Target, bacterial ribosome-binding factor A: MYTRSDRIRKALIKEISDIIQRHVKDPRISGIVSVTDVEVSADYKYAKTYVSVFGTEEQKEQTLEALQDSTPYIRSEIGKRVRLRYTPEIEFIRDDSLERGSRITELIDKISRGEL

Starting design, a 68-residue minibinder: DRRRRIIRRLRAIVRILRRRAEVAFENLLNADDDDEGGEADYYHYQYNYYIYLIFQYLSLINEIEASQ

Predicted starting complex, target first:
């Protein structure tokens, strides 16, 4: 089942990811940033953009501030790229889910055995 | 020294993962907007999986560099 809301969510994930990766040039964005999800409000006027950031707590905070300061630019770019009657306001929300997991323990074990 | 060799190997793995993430990212950008299936969702998941692995390897490098 493909809804208008799902199409807009997918388009925003794609275009916001591209804009952040290739067009936002703020030096406060010093590490890897990934868009993990976008939630669009029922009236399509507001979009929460969840981002995972690698770095120290300070680096993460600076990156989020840079993204938030860049929302007028990002919103303008979205308006050029996505066919919408109204371009939603963008809020960036930190998502730490890509940092969690037991994978690092497994990697450490492999190094101890000489397998890496 | 052994520590530097391990870090070099981990950074080489990160470089491979970065290239794979870049391919997944390009596939995401090129995914057909009219695809009802989940081509965009698939490449988005794949991209984030590679980013997750990169985060794990970078965290490990940081731990090794912080130790004596």
């Amino acid at each position: 089942m493909y809804t208008r809301s799902d199409r807009i969510r997918k388009a925003l994930i794609k275009e916001i990811s591209d804009i952040i990766q290739r067009h936002v040039k703020d030096p406060r964005i010093s590490g890897i940033v990934s868009v993990t999800d976008v939630e669009v409000s029922a009236d399509y006027k507001y979009a929460k953009t969840y981002v995972s950031v690698f770095g120290t707590e300070e680096q993460k905070e600076q990156t989020l501030e840079a993204l938030q300061d860049s929302t007028p630019y990002i919103r303008s770019e979205i308006g050029k790229r996505v066919r919408l009657r109204y371009t939603p306001e963008i809020e960036f929300i930190r998502d730490d889910s890509l940092e969690r997991g037991s994978r690092i323990t497994e990697l450490i074990d492999k190094i101890s055995r000489g397998e890496l | 020294d052994r520590r530097r060799r391990i870090i070099r190997r981990l950074r080489a793995i990160v470089r491979i993962l970065r290239r794979r993430a870049e391919v997944a990212f390009e596939n995401l950008l090129n995914a057909d907007d009219d695809d009802e299936g989940g081509e965009a969702d698939y490449y988005h998941y794949q991209y984030n999986y590679y980013i997750y692995l990169i985060f794990q390897y970078l965290s490990l490098i940081n731990e090794i560099e912080a130790s004596q």

The site had three parts. A charged target helix ran through R9, K10, K14, D18 and R22. Beside it lay a surface of strands and loops that included I32, S34 to T36, V53 and F54. Helical residues near the target's C-terminus offered the hydrophobic side chains of L98, I104, L107, I108 and I111. The binder met these surfaces with two helices and their connecting loop.

All structures and binding outcomes here came from computation, and none was measured in the lab. Each candidate was made from the current lead and compared with it.

## Candidate 1: R9L

R9, in the binder's first helix, lay against target L116 and hydrogen-bonded to its backbone. Once R9L was introduced, binding was expected to stay level with the starting design. The leucine found no steady partner, and binder contacts with target R103, L107 and I111 also dropped away. The link to the target's last residue therefore seemed to contribute little. The change was not kept.

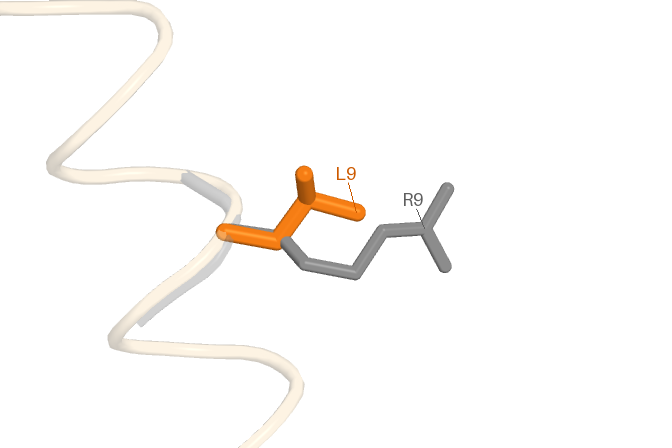
R9L with the old binder laid onto the new pose, the old side chain gray and the new one orange; target residues, blue in the close-ups, are too distant to appear here. These views use one predicted model apiece and draw its polar contacts as dashes; the description keeps to bonds found in a majority of the models.

## Candidate 2: F25L, Y57V, L60M

Binder F25 rested on target S17, D18, Q21 and R22. In the binder's second helix, Y57 touched target L107, and L60 sat among I104, L107, I108 and I111. With these changes made, binding was predicted to be far poorer, and the lead stayed as it was. The binder could not be placed reliably. Disturbing two separate patches at once may have been too much, but no single change could be blamed.

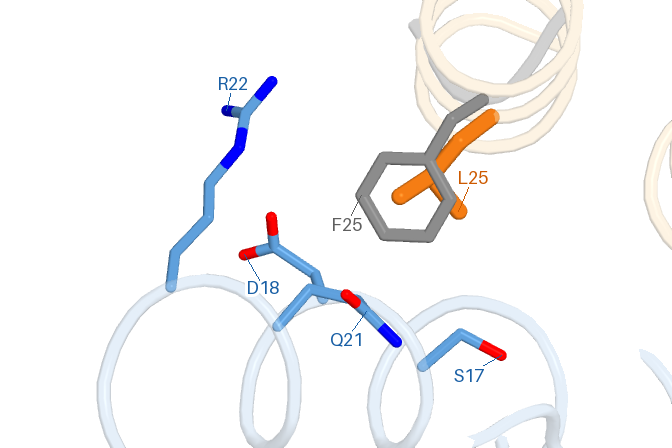
F25L with target S17, D18, Q21 and R22.

## Candidate 3: D1N, D33V

Binder D1 had no steady contact, while D33, in the connecting loop, made a salt bridge to target K14 and a backbone hydrogen bond to Y2. The variant showed improved predicted binding and became the current lead, carrying both changes forward. N1 remained free, and V33 packed against target K10 and K14. Lysine has a long hydrocarbon stem that a small nonpolar residue can cover, which made D33V the likelier contributor, although it was not tested alone.

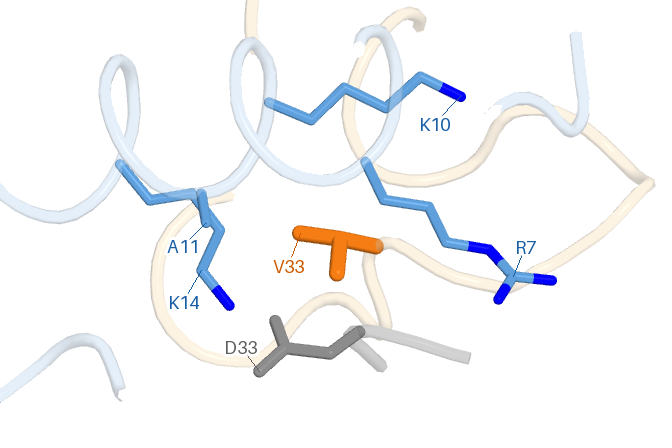
D33V with target R7, K10, A11 and K14.

## Candidate 4: F25Y, L60F

Changes were made to binder F25, on target S17, D18, Q21 and R22, and to binder L60, on target I104, L107 and I108. The predicted outcome was a large decline, and neither was kept. No trustworthy pose emerged. The added hydroxyl at 25 or the bulkier ring at 60 may have fitted badly.

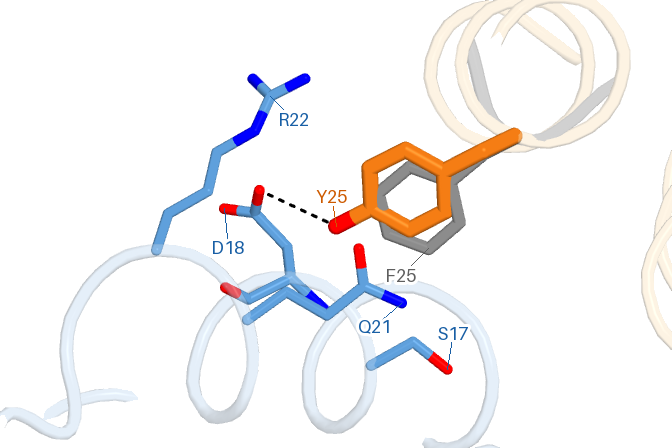
F25Y with target S17, D18, Q21 and R22.

## Candidate 5: F25Y, V33Q, L60Y

This candidate altered the same two binder positions along with V33, which lay on target K10 and K14. Once all three changes were in, binding was expected to fall far below the current lead, and the candidate was dropped. The binding mode was again uncertain. F25Y was shared with candidate 4, but so was an aromatic residue at 60, leaving the cause unresolved.

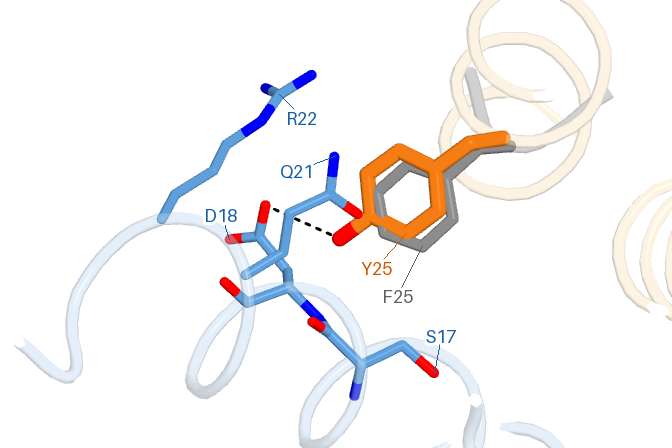
F25Y beside target S17, D18, Q21 and R22.

## Candidate 6: I54A, L60K

Binder I54 only grazed target I32, whereas L60 nestled against target I104, L107 and I108. With both replaced, modelled binding was far poorer, so the lead stood. Neither A54 nor K60 held a steady contact. Binder Y47 gained packing on target S34, but I6, L53 and Y57 lost their hold on the target's C-terminal region. A charge facing a hydrophobic patch was the likeliest problem, though I54A may have added to it.

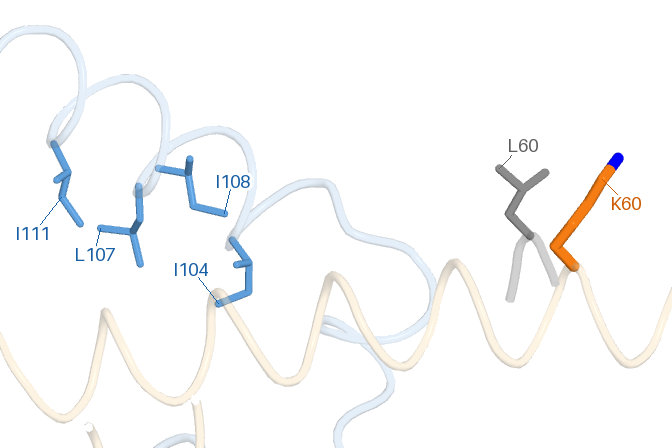
L60K with target I104, L107, I108 and I111.

## Candidate 7: R2H, E36I, Y52T

Binder R2 brushed target I111, E36 in the loop lay against target Y2, and Y52 rested on target L98. The variant showed reduced predicted binding and was set aside. H2 and I36 had no steady partners. T52 still reached L98, but its binder neighbour I51 no longer did. Thinner cover over L98 or loss of the Y2 contact could have explained the decline.

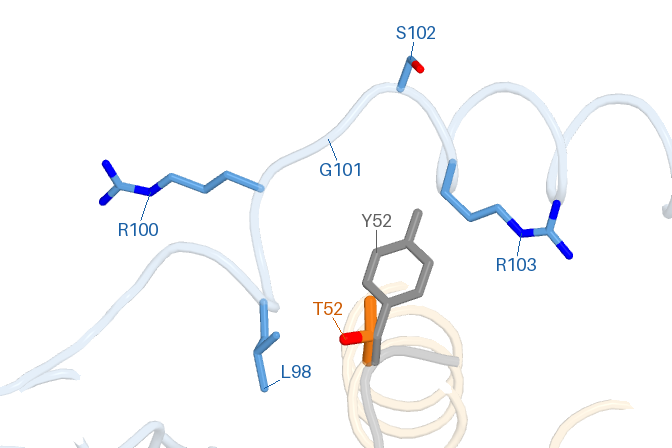
Y52T with target L98, R100, G101, S102 and R103.

## Candidate 8: L53Q

A single change was made at binder L53, which leaned on target R103. The computed outcome was essentially no change in binding, and the lead kept its leucine. Q53 made no lasting contact, suggesting that this packing on R103 was dispensable.

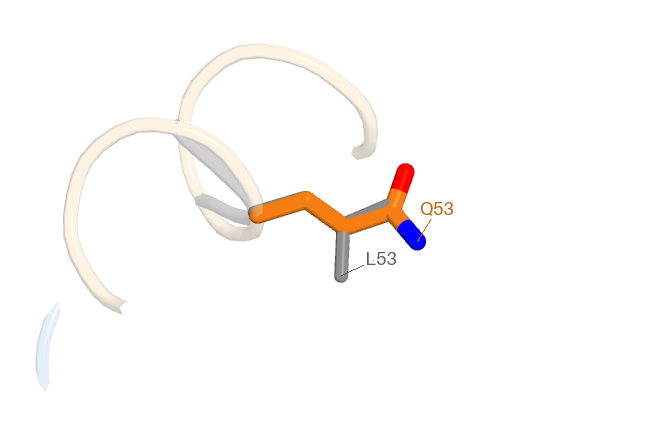
L53Q with the old binder laid onto the new pose and no target residue near enough to draw.

## Candidate 9: R2N

R2, at the start of the binder's first helix, made only glancing contact with target I111. Once it became asparagine, binding was expected to match the current lead, and the change was not adopted. N2 did not engage the target, consistent with a peripheral position that had little to lose.

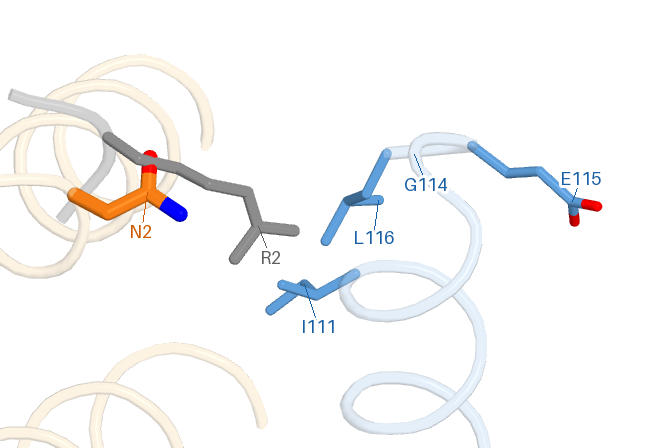
R2N with target I111, G114, E115 and L116.

## Candidate 10: L28M, V33T, L58F

Binder L28 touched target K14, V33 covered target K10 and K14, and L58 met target F54. With these changes made, binding was predicted to be poorer, and none was carried forward. All three new residues kept the old partners, and F58 also reached target I32, so the contacts did not explain the decline. A polar hydroxyl at 33 or crowding at 58 was a possible cause.

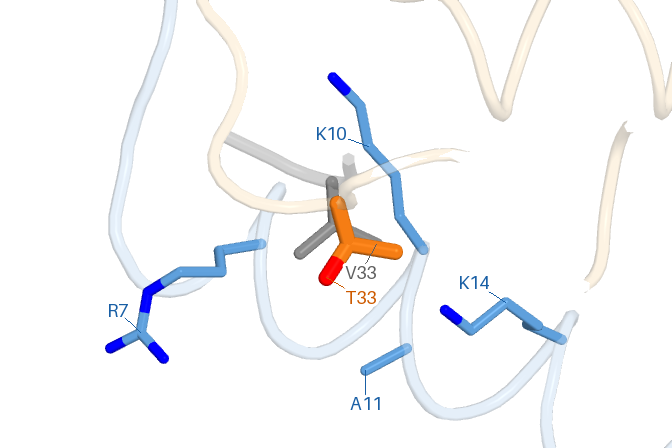
V33T with target R7, K10, A11 and K14.

## Candidate 11: R18L, L28F, H44Y

Binder R18 skimmed target I32, and L28 touched target K14. Binder H44 packed against target I13 and T36 while hydrogen-bonding to the backbone of V35. The variant showed greatly reduced predicted binding and was discarded.

L18 still only skimmed I32. F28 packed on target I13 and K14, with a backbone hydrogen bond to K14, and Y44 kept I13 and V35 but lost T36. New hydrogen bonds formed to target Y2 and L98, yet binder F25 lost target R22, D41 lost its salt bridge to R9, and N48 lost its bond to S34. The larger rings may have shifted the binder away from established contacts.

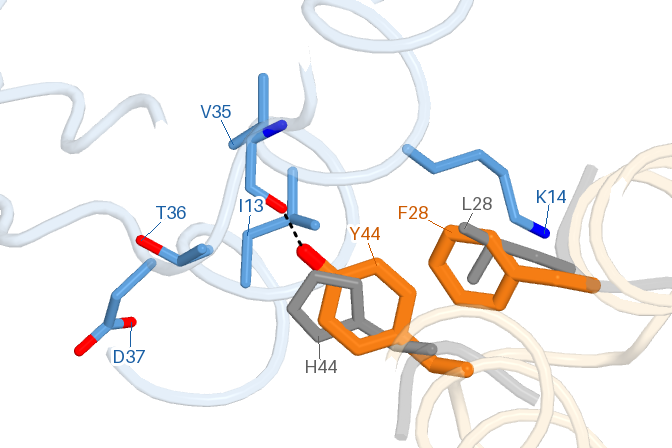
H44Y and L28F with target I13, K14, V35, T36 and D37.

## Candidate 12: E26D, A40L, Y45S

Changes were made at E26 in the binder's first helix and at A40 and Y45 in its second, none of which had a steady target contact in the current lead. The predicted outcome was an improvement, and all three passed into the new lead.

D26 formed a salt bridge with target R22, as E26 had in the starting design. L40 packed on target K10 and K14, while binder V33 shifted from K10 to R7. S45 had no steady partner. Both the charge pair and the new cover over the lysine stems plausibly helped, but their effects were not separated.

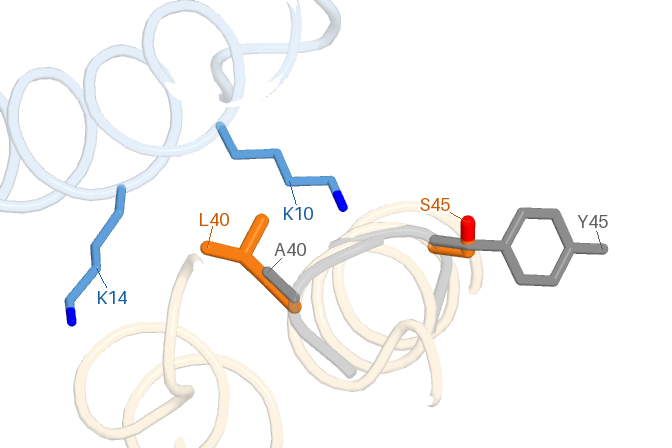
A40L and Y45S with target K10 and K14.

## Candidate 13: L28M

Binder L28 now made only slight contact with target K14 and S17. Once L28M was considered alone, binding was expected to stay level, and the lead was retained. M28 was equally marginal, and binder F55 lost contact with target E99. This hinted that V33T or L58F lay behind the decline in candidate 10, although the lead had changed since then.

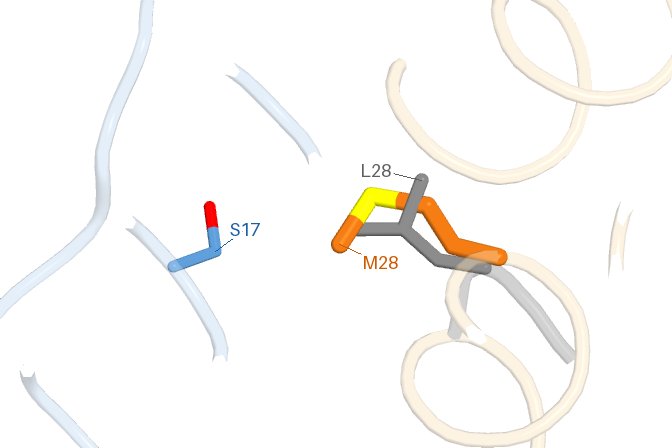
L28M with target S17.

## Candidate 14: L28F, V33T, N48L

Binder L28 lay at the edge of target K14 and S17, V33 rested on target R7 and A11, and N48 hydrogen-bonded to target S34. With all three changed, binding was predicted to be comparable, so the lead stayed.

F28 packed on target I13, K14 and S17, T33 moved to K10, and L48 met T36. Binder Y47 took up target S34, but D41 lost its salt bridge to target R9, and I51 and F55 lost packing on target S34 and S52, respectively. Gains and losses may have cancelled.

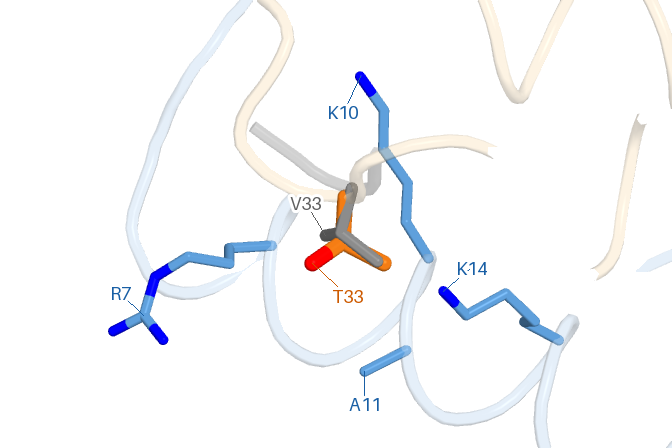
V33T beside target R7, K10, A11 and K14.

## Candidate 15: N48L

Here only binder N48, the hydrogen-bond partner of target S34, was replaced. The variant showed improved predicted binding and became the current lead. L48 packed on target T36, while binder Y47 both packed against S34 and hydrogen-bonded to it. Binder I51 and F55 again lost target S34 and S52.

Leucine probably suited the methyl group of T36, with the tyrosine keeping the S34 hydroxyl satisfied. Since candidate 14 came from the same lead, L28F, V33T or both had apparently offset this benefit.

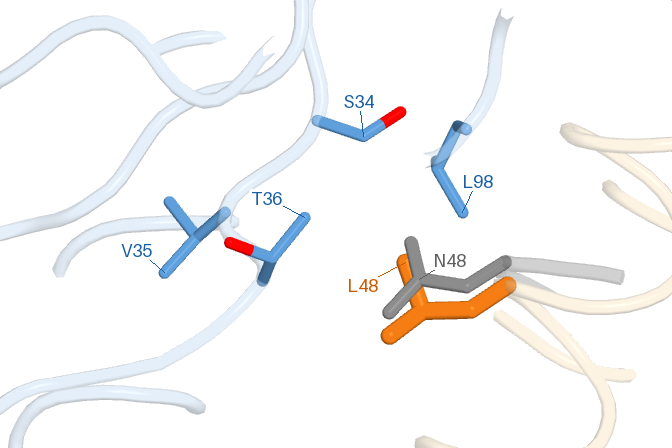
N48L with target S34, V35, T36 and L98.

## Candidate 16: F25L, Y47F, L48F

Changes were made to binder F25, on target S17, Q21 and R22; to Y47, hydrogen-bonded to target Q21 and S34; and to L48, on target T36. The predicted outcome was a steep decline, and the lead was unchanged. No dependable pose was obtained. Y47F removed a hydrogen-bonding hydroxyl, F25L removed a flat ring and L48F added bulk, and any of these could have contributed.

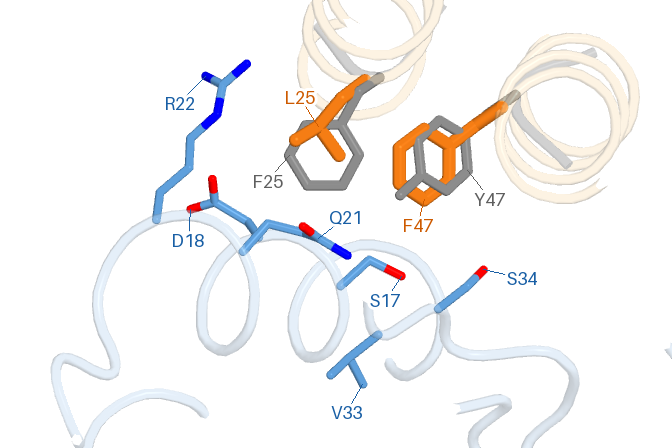
F25L and Y47F with target S17, D18, Q21, R22, V33 and S34.

## The final design and what the target favored

The best design was candidate 15: NRRRRIIRRLRAIVRILRRRAEVAFDNLLNADVDDEGGELDYYHSQYLYYIYLIFQYLSLINEIEASQ

It carried D1N, E26D, D33V, A40L, Y45S and N48L. Its predicted binding was far better than that of the starting design, and its interface was modelled with confidence.

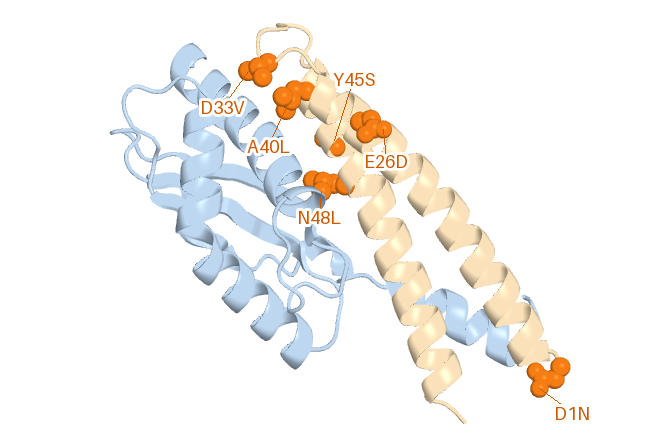
The final complex, with the target pale blue, the binder pale orange and side chains that differ from the start as orange spheres.

Along the target's charged helix, the predictions favored nonpolar packing combined with acidic partners. Binder V33 lay on target R7 and A11, and L40 covered K10 and K14, while binder D26, D34 and D41 paired with target R22, R7 and R9/K10, respectively. Binder F25 lay across target S17, Q21 and R22.

Over the target's strands, the favored arrangement was binder H44 bonding to the V35 backbone, Y47 bonding to Q21 and S34, and a leucine at 48 against T36, the only gain traced to a single change. Further along, hydrophobic binder residues I51, Y52, F55 and L58 covered target I32, V53, F54 and L98, and binder L60 sat among target I104, L107, I108 and I111.

The predictions argued most strongly against disturbing binder F25 or L60. Every candidate that replaced either fared far worse, although neither was changed alone. Also disfavored were combinations that put larger rings at 44, 48 or 58, or shortened 52, and no candidate with a polar replacement for V33 improved. Single changes at binder positions 2, 9, 28 and 53 made little predicted difference. Overall, the predictions favored adding modest aliphatic side chains near the target's lysine stems and T36 while keeping its nearby charged and polar groups paired.